Client: The target is a DUF2480 family protein from Bacteroidota: MESIPNKIANSGLITIDLEDYYINGERMQLDIAPWLFEGIILKEKDFRQHVKDHNWSQYQDAYVSVHCSEDAIIPQWAYMLLSSALAPHANRVIYGNAEVLETVLMEEALQKADLSEYHDKRIILKGCGHLPIPPQAYMKMVSLLQPLAKSIMFGEACSTVPIYKKK

The starting minibinder is: SNEIYREIYEAAEEFLKTTRDIPLLEKALRYIRKIIAALAEAGDDEELERLYEEAEKEVEDKLEELRQ

Here is the predicted structure of the unmutated complex.
């Protein structure tokens, strides 16, 4: 029996699923638009009262994105106050909407990843999945792999889109 | 209403003393100009209109300084 041709044909091919890097946990949003005067501007005394009255323990161990859904005049120190109030509770606090939160979490997870096993490998970056994987994660993985990999393809083993090939 | 615009002016005055954030100042300027237009159309509070015109100039001058 000759398994060597099949082993040689497949020995350099690895499929990567970005869902394996997805950080699990509760996602929560804090929109400060309701705390503004007329949806236009932040009044410091009112804002500080909202911060005092807000139930911060609801965010315990959550991944929190903070933003304002109104196109309003909000000084940077307001977001600093929110970051400070969330710090004892949340696992992570970022400025932005839900999409930005997923982008930051994936960026951080991929930055920490040990990708040394992919040295000189032919990579298929898997396309389909159930988790909200942001486009930035695909771009980041290409940036990390391109110095290492022999080639990068997108899709499935039987149906790929070529991305990069080492010269 | 003019009462709302007066409260916005007071909040903006405090904010404008301390910020050097160009995007934020640009946003404030757009709101100020809309409010000036509304006050001018109503024509019933010349003092408040003058205060907003002064704020507009102050923001414009600060933006010019910061963009150098």
């Amino acid at each position: 029996m000759e398994s060597i041709p099949n082993k040689i044909a497949n020995s350099g091919l690895i499929t990567i699923d970005l869902e394996d890097y997805y950080i699990n946990g509760e996602r929560m949003q804090l929109d400060i638009a309701p705390w503004l005067f007329e949806g236009i501007i932040l009044k410091e005394k009112d804002f500080r009262q909202h911060v005092k009255d807000h139930n911060w323990s609801q965010y315990q161990d959550a991944y929190v994105s903070v933003h304002c859904s109104e196109d309003a005049i909000i000084p940077q120190w307001a977001y600093m106050l929110l970051s400070s109030a969330l710090a004892p509770h949340a696992n992570r606090v970022i400025y932005g909407n839900a999409e930005v939160l997923e982008t930051v979490l994936m960026e951080e997870a991929l930055q920490k990843a040990d990708l040394s096993e992919y040295h000189d490998k032919r990579i298929i970056l898997k396309g389909c999945g159930h988790l909200p994987i942001p486009p930035q994660a695909y771009m980041k993985m290409v940036s990390l792999l391109q110095p290492l990999a022999k080639s990068i393809m997108f899709g499935e083993a039987c149906s790929t889109v070529p991305i990069y090939k080492k010269k | 209403s003019n009462e709302i615009y007066r409260e916005i002016y007071e909040a903006a005055e405090e904010f404008l003393k301390t910020t050097r954030d160009i995007p934020l100042l640009e946003k404030a300027l757009r709101y100020i100009r809309k409010i000036i237009a509304a006050l001018a159309e109503a024509g019933d509070d010349e003092e408040l209109e003058r205060l907003y015109e002064e704020a507009e100039k102050e923001v414009e001058d600060k933006l010019e300084e910061l963009r150098q």

Consultant: All structures and binding effects here come from computation, not measurement.

Client: What does the binder mutation Y31H do?

Consultant: It is predicted to be neutral, so the starting design remains the reference, our best so far. Like tyrosine, histidine on helix 2 rests against target I40 and I73 and hydrogen-bonds to the backbone of target D71. Binder I8 also reaches target I40, and binder R30 forms a salt bridge with D71, without evident benefit.

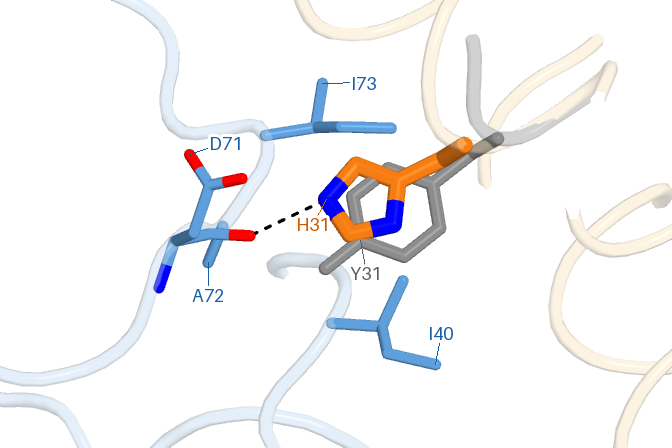
Y31H beside target I40, D71, A72 and I73, with the old side chain gray, the new one orange and target residues blue. Here and below, any dashes link polar atoms that lie close in one sampled model; the description keeps to bonds found in a majority of the models.

Client: And D21E+Y31E?

Consultant: The predicted effect is negative. In the reference, binder loop residue D21 hydrogen-bonds to target Q76, and Y31 covers two target isoleucines. The variant cannot be placed reliably, so its contacts are unknown. Glutamate may be ill-suited to those isoleucines and the acidic D71, but either mutation could be responsible.

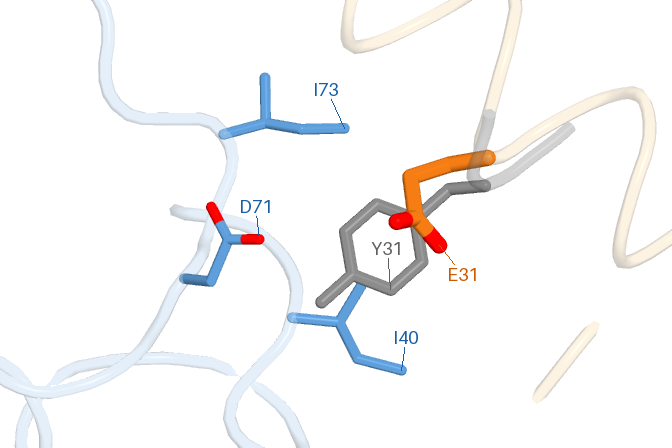
Y31E with target I40, D71 and I73.

Client: What about I4L+E7K on helix 1?

Consultant: That is a poorer predicted binder. Binder I4 touches target F37 and E38, while binder E7 lies against F37 and forms a salt bridge with target K43. No dependable bound structure emerges. Lysine could turn that attraction into repulsion, though I4L may also contribute.

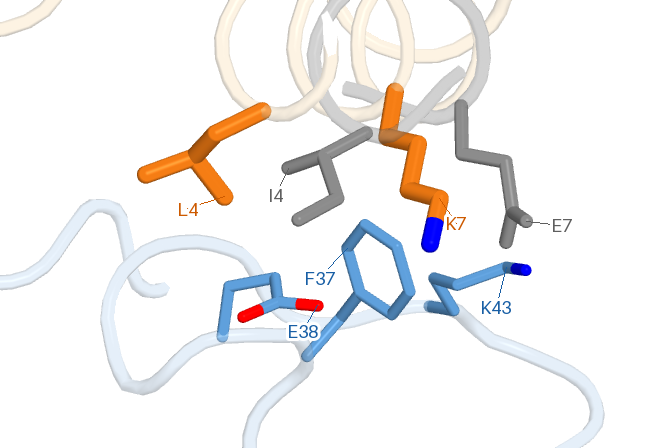
I4L+E7K with target F37, E38 and K43.

Client: What happens with E7M alone?

Consultant: The modelled interaction gets weaker, and the binding arrangement is uncertain. Methionine could in principle lie against target F37, but it cannot form a salt bridge with K43. This suggests the glutamate's charge matters.

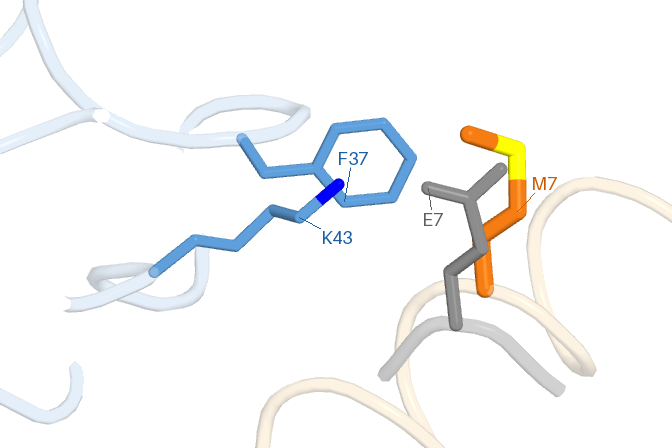
E7M with target F37 and K43.

Client: How does K27V+Y31H fare?

Consultant: It is predicted to boost binding and becomes the reference. On helix 2, valine keeps the lysine's contact with target D71, A72 and I73, but gives up its salt bridge to D71 and hydrogen bond to the A72 backbone. H31 preserves the tyrosine's interactions, binder A28 now meets I73, and the I8 and R30 contacts from the first step reappear.

Since Y31H alone is predicted to be neutral, K27V probably makes the difference, at least alongside H31. A compact nonpolar side chain may suit this patch, with R30 taking over the charge pairing.

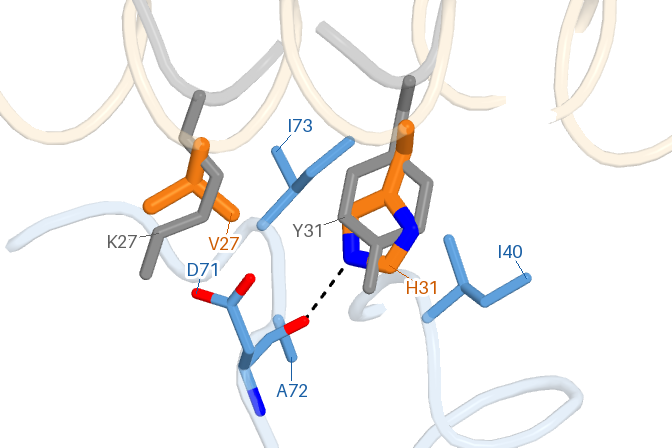
K27V+Y31H with target I40, D71, A72 and I73.

Client: What does A11F do to that reference?

Consultant: It is predicted to be deleterious. On helix 1, alanine touches target I41, and phenylalanine extends to K43 as well. However, binder I8 loses target I40, and binder L24 loses target I74. The ring may be too bulky for the surfaces to settle together.

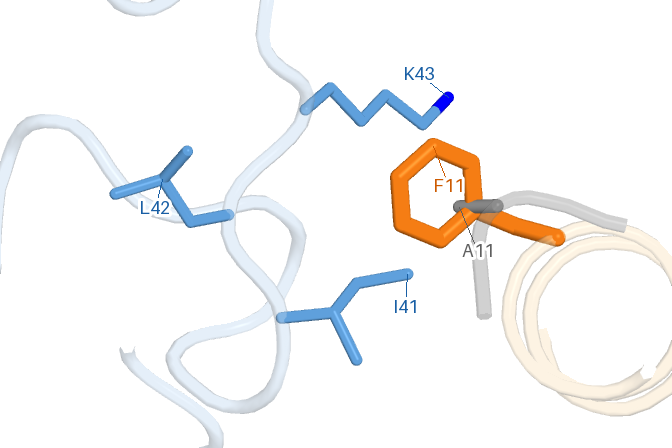
A11F with target I41, L42 and K43.

Client: And E7D+I8E?

Consultant: The modelled interaction gets much weaker, with no trustworthy placement. Binder I8 normally nestles among target F37, I40 and I41, where burying a charge would probably be costly. Aspartate keeps the charge of E7 but may be too short to reach target K43. This step cannot separate the two effects.

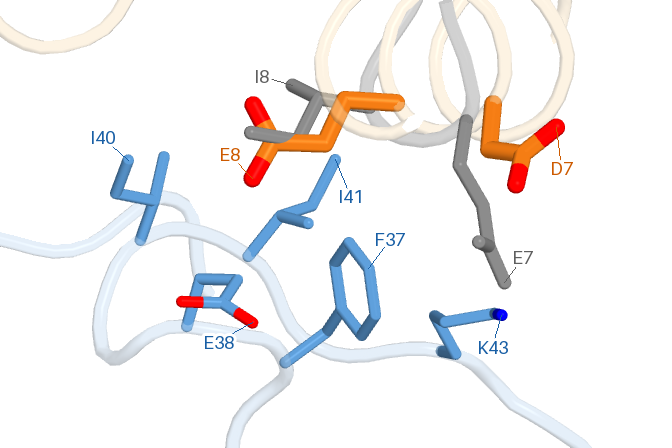
E7D+I8E, overlaid on the reference's pose, with target F37, E38, I40, I41 and K43.

Client: What about I4A+A12L?

Consultant: The predicted effect is positive, and both mutations join the reference. On helix 1, A12 only grazes target I41, whereas leucine makes solid contact. In this reference I4 touches target E38, and the smaller alanine meets both F37 and E38. Binder I8 gains E38, while binder F15 loses target P75. Fuller coverage of I41 and a closer approach at position 4 are both plausible reasons, but neither mutation is isolated.

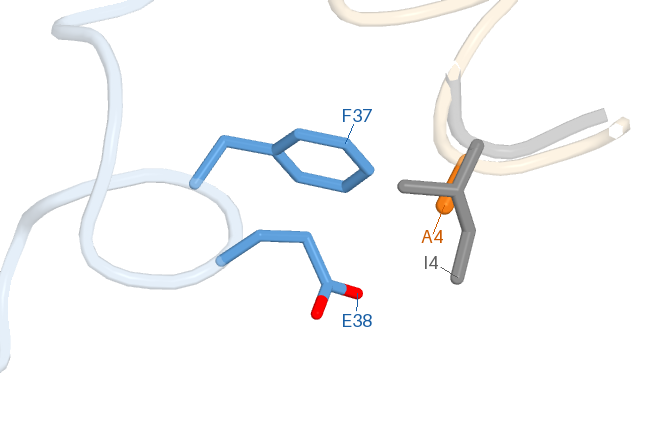
I4A with target F37 and E38.

Client: How does I8A+H31F turn out?

Consultant: It is a far poorer predicted binder, with no reliable bound structure. Alanine would remove much of the side chain that contacts target F37, E38, I40 and I41. Phenylalanine keeps a ring for target I40 and I73, but lacks the group that hydrogen-bonds to the D71 backbone. Either loss could matter.

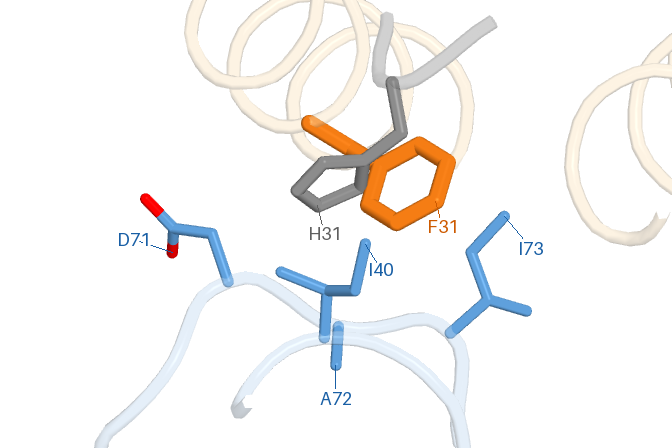
H31F with target I40, D71, A72 and I73.

Client: And E7L by itself?

Consultant: It is predicted to diminish binding sharply. Leucine still lies against target F37, but the salt bridge to K43 disappears, and binder I8 loses target I40 and I41. Together with E7M, this suggests that the glutamate helps hold helix 1 in position, which nonpolar contact alone does not achieve.

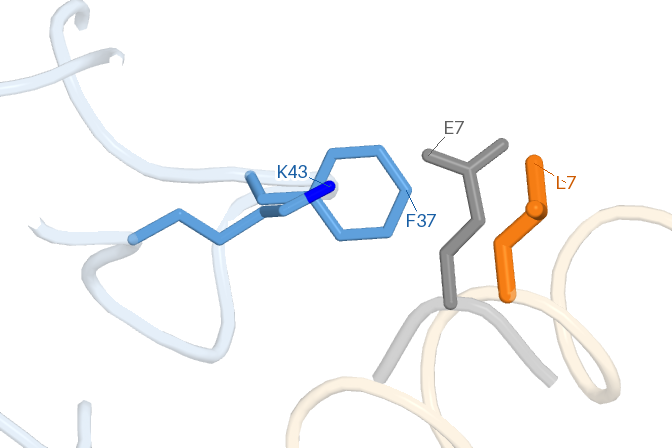
E7L with target F37 and K43.

Client: What comes of L12A+L24I?

Consultant: The modelled interaction gets weaker. Back as alanine, binder position 12 hardly reaches target I41. On helix 2, L24 sits against target I73, I74 and P75, whereas isoleucine only brushes these and Q76. Binder F15 regains P75. Looser contact at either mutated position might explain the outcome.

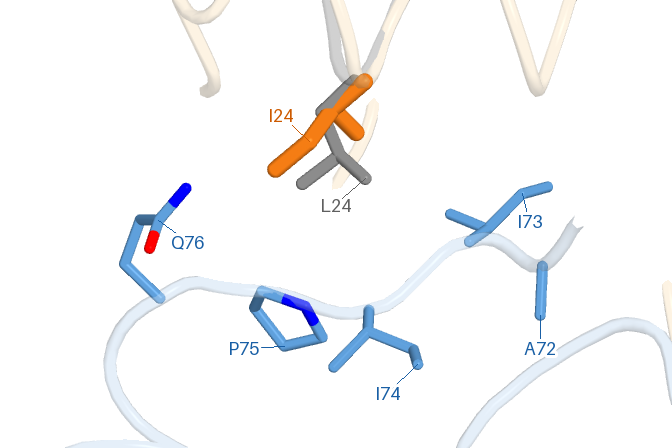
L24I with target A72, I73, I74, P75 and Q76.

Client: What about E7R+L12V?

Consultant: The predicted effect is strongly negative. Arginine keeps contact with target F37 but forms a salt bridge with target E38 in place of K43. Valine, shorter than leucine, scarcely touches target I41, and binder I8 loses I41 too. The new charge pair apparently cannot make up for these combined losses.

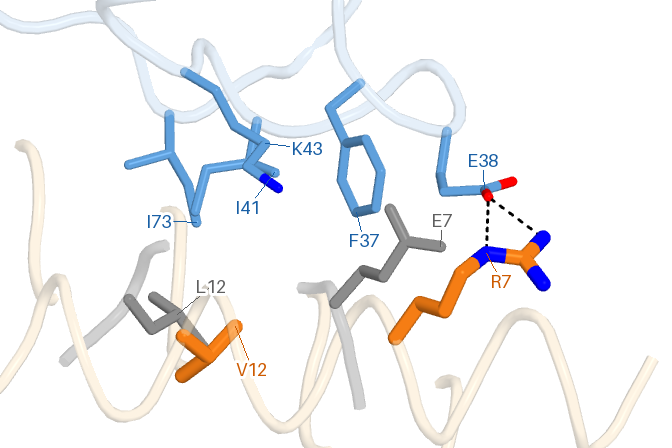
E7R+L12V with target F37, E38, I41, K43 and I73.

Client: And L12Q+L24Y?

Consultant: That pair is predicted to be highly deleterious, and its position on the target is unresolved. Glutamine would bring a polar group to target I41, where leucine fits well. Tyrosine might crowd target I73, I74 and P75. Both explanations are tentative.

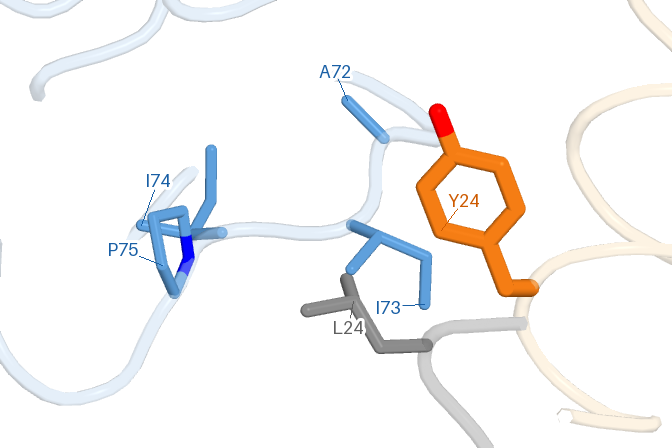
L24Y with target A72, I73, I74 and P75.

Client: How does L24M+A28F do?

Consultant: It is a much poorer predicted binder. Methionine retains target I73 but loses the leucine's contacts with I74 and P75. Phenylalanine reaches target I41 as well as the I73 that A28 touches, while binder I8 loses target I40. As at position 11, a ring replacing alanine may wedge the surfaces apart, though L24M could share the blame.

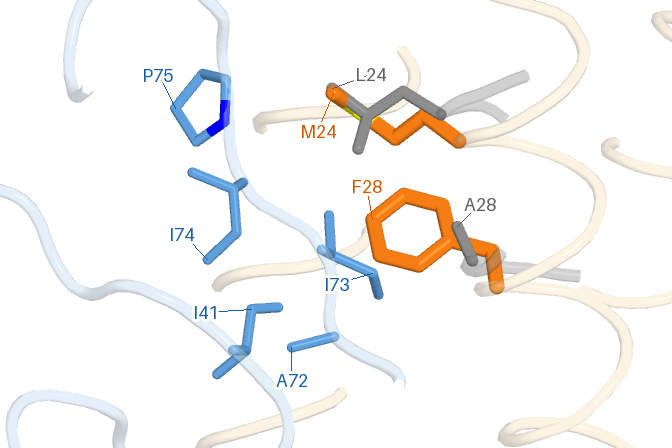
L24M+A28F with target I41, A72, I73, I74 and P75.

Client: What does E7R+F15L do?

Consultant: It is predicted to diminish binding greatly. Arginine touches target F37 but makes no salt bridge here. On helix 1, leucine contacts target I41 instead of the I73 that F15 covers, and binder I8 loses target I40. Losing the link to K43 fits the earlier pattern, so the share due to F15L is unclear.

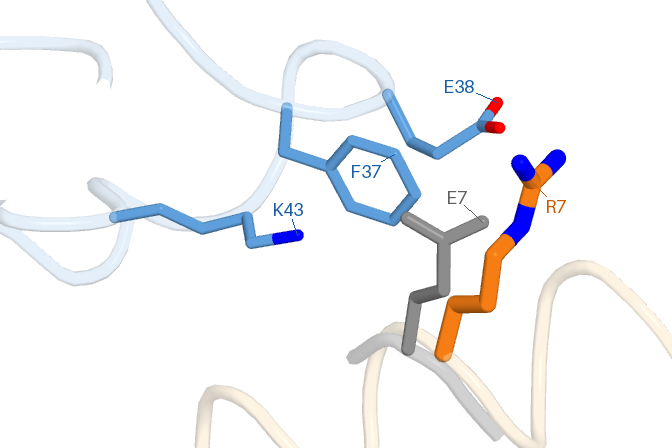
E7R with target F37, E38 and K43.

Client: And E7L+L12I?

Consultant: The predicted effect is negative. L7 again keeps target F37 without the bridge to K43. Isoleucine only skims target I41 and I73, where L12 rests firmly on I41, and binder I8 loses I41. The drop is milder than with E7L alone, so L12I may not be harmful here, though the contacts do not show why.

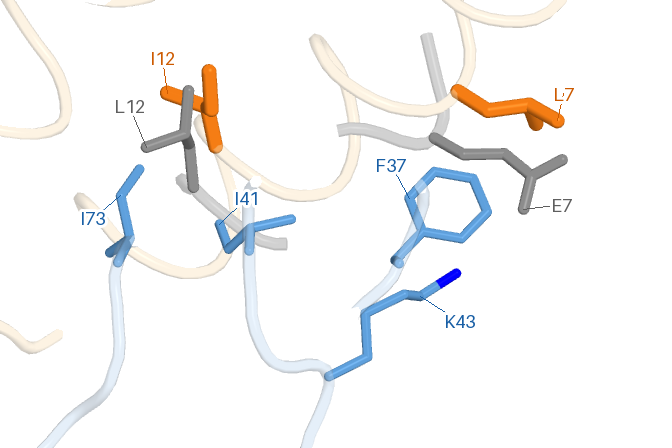
E7L+L12I with target F37, I41, K43 and I73.

Client: What happens with L24P?

Consultant: It is predicted to be beneficial and becomes the reference. Proline gives up the leucine's close contact with target I73, I74 and P75, only lightly touching I73, I74 and Q76. Binder F15 regains P75 and binder D21 settles against Q76, while binder I8 loses target E38.

Position 24 is near the beginning of helix 2, where proline is often tolerated and may steady the backbone. The contacts alone do not explain the gain, since L12A+L24I also loosens this site and restores F15 to P75.

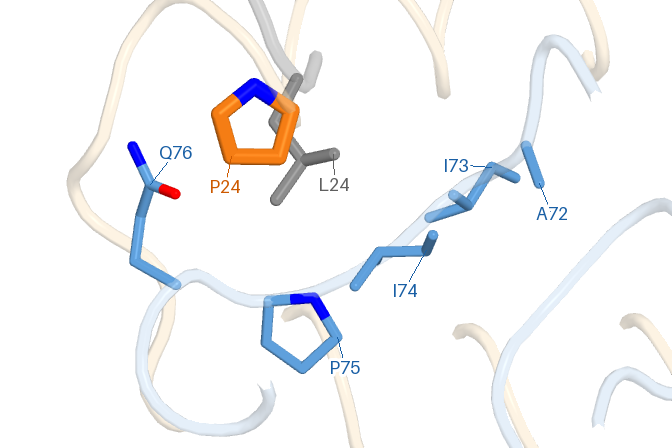
L24P with target A72, I73, I74, P75 and Q76.

Client: Which design is best overall?

Consultant: The one carrying I4A+A12L+L24P+K27V+Y31H, a far better predicted binder than the start, with a confidently modelled interface: SNEAYREIYEALEEFLKTTRDIPPLEVALRHIRKIIAALAEAGDDEELERLYEEAEKEVEDKLEELRQ

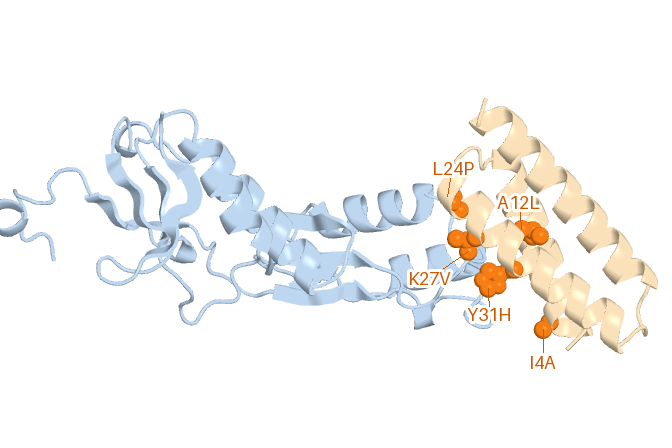
The whole final complex, with the target pale blue, the binder pale orange and side chains that differ from the start as orange spheres.

Client: What does this target want from a binder?

Consultant: The predictions favor nonpolar coverage of two target loops, one bearing F37, I40 and I41, the other I73 and P75. On binder helix 1, I8 and L12 cover the first and F15 the second. On helix 2, they favor compact V27 against I73, and a ring that can hydrogen-bond to the D71 backbone at position 31, histidine or tyrosine. Proline suits position 24, and alanine serves at 4, 11 and 28.

The clearest charge preference is binder E7 paired with target K43, since every variant replacing it is a poorer predicted binder. Binder R30 also pairs with target D71, though its contribution is untested.

The predictions argue against bulky rings at binder positions 11, 24 and 28, and against small or polar side chains at 8 and 12. Apart from A11F, those warnings rest on paired mutations and are less certain.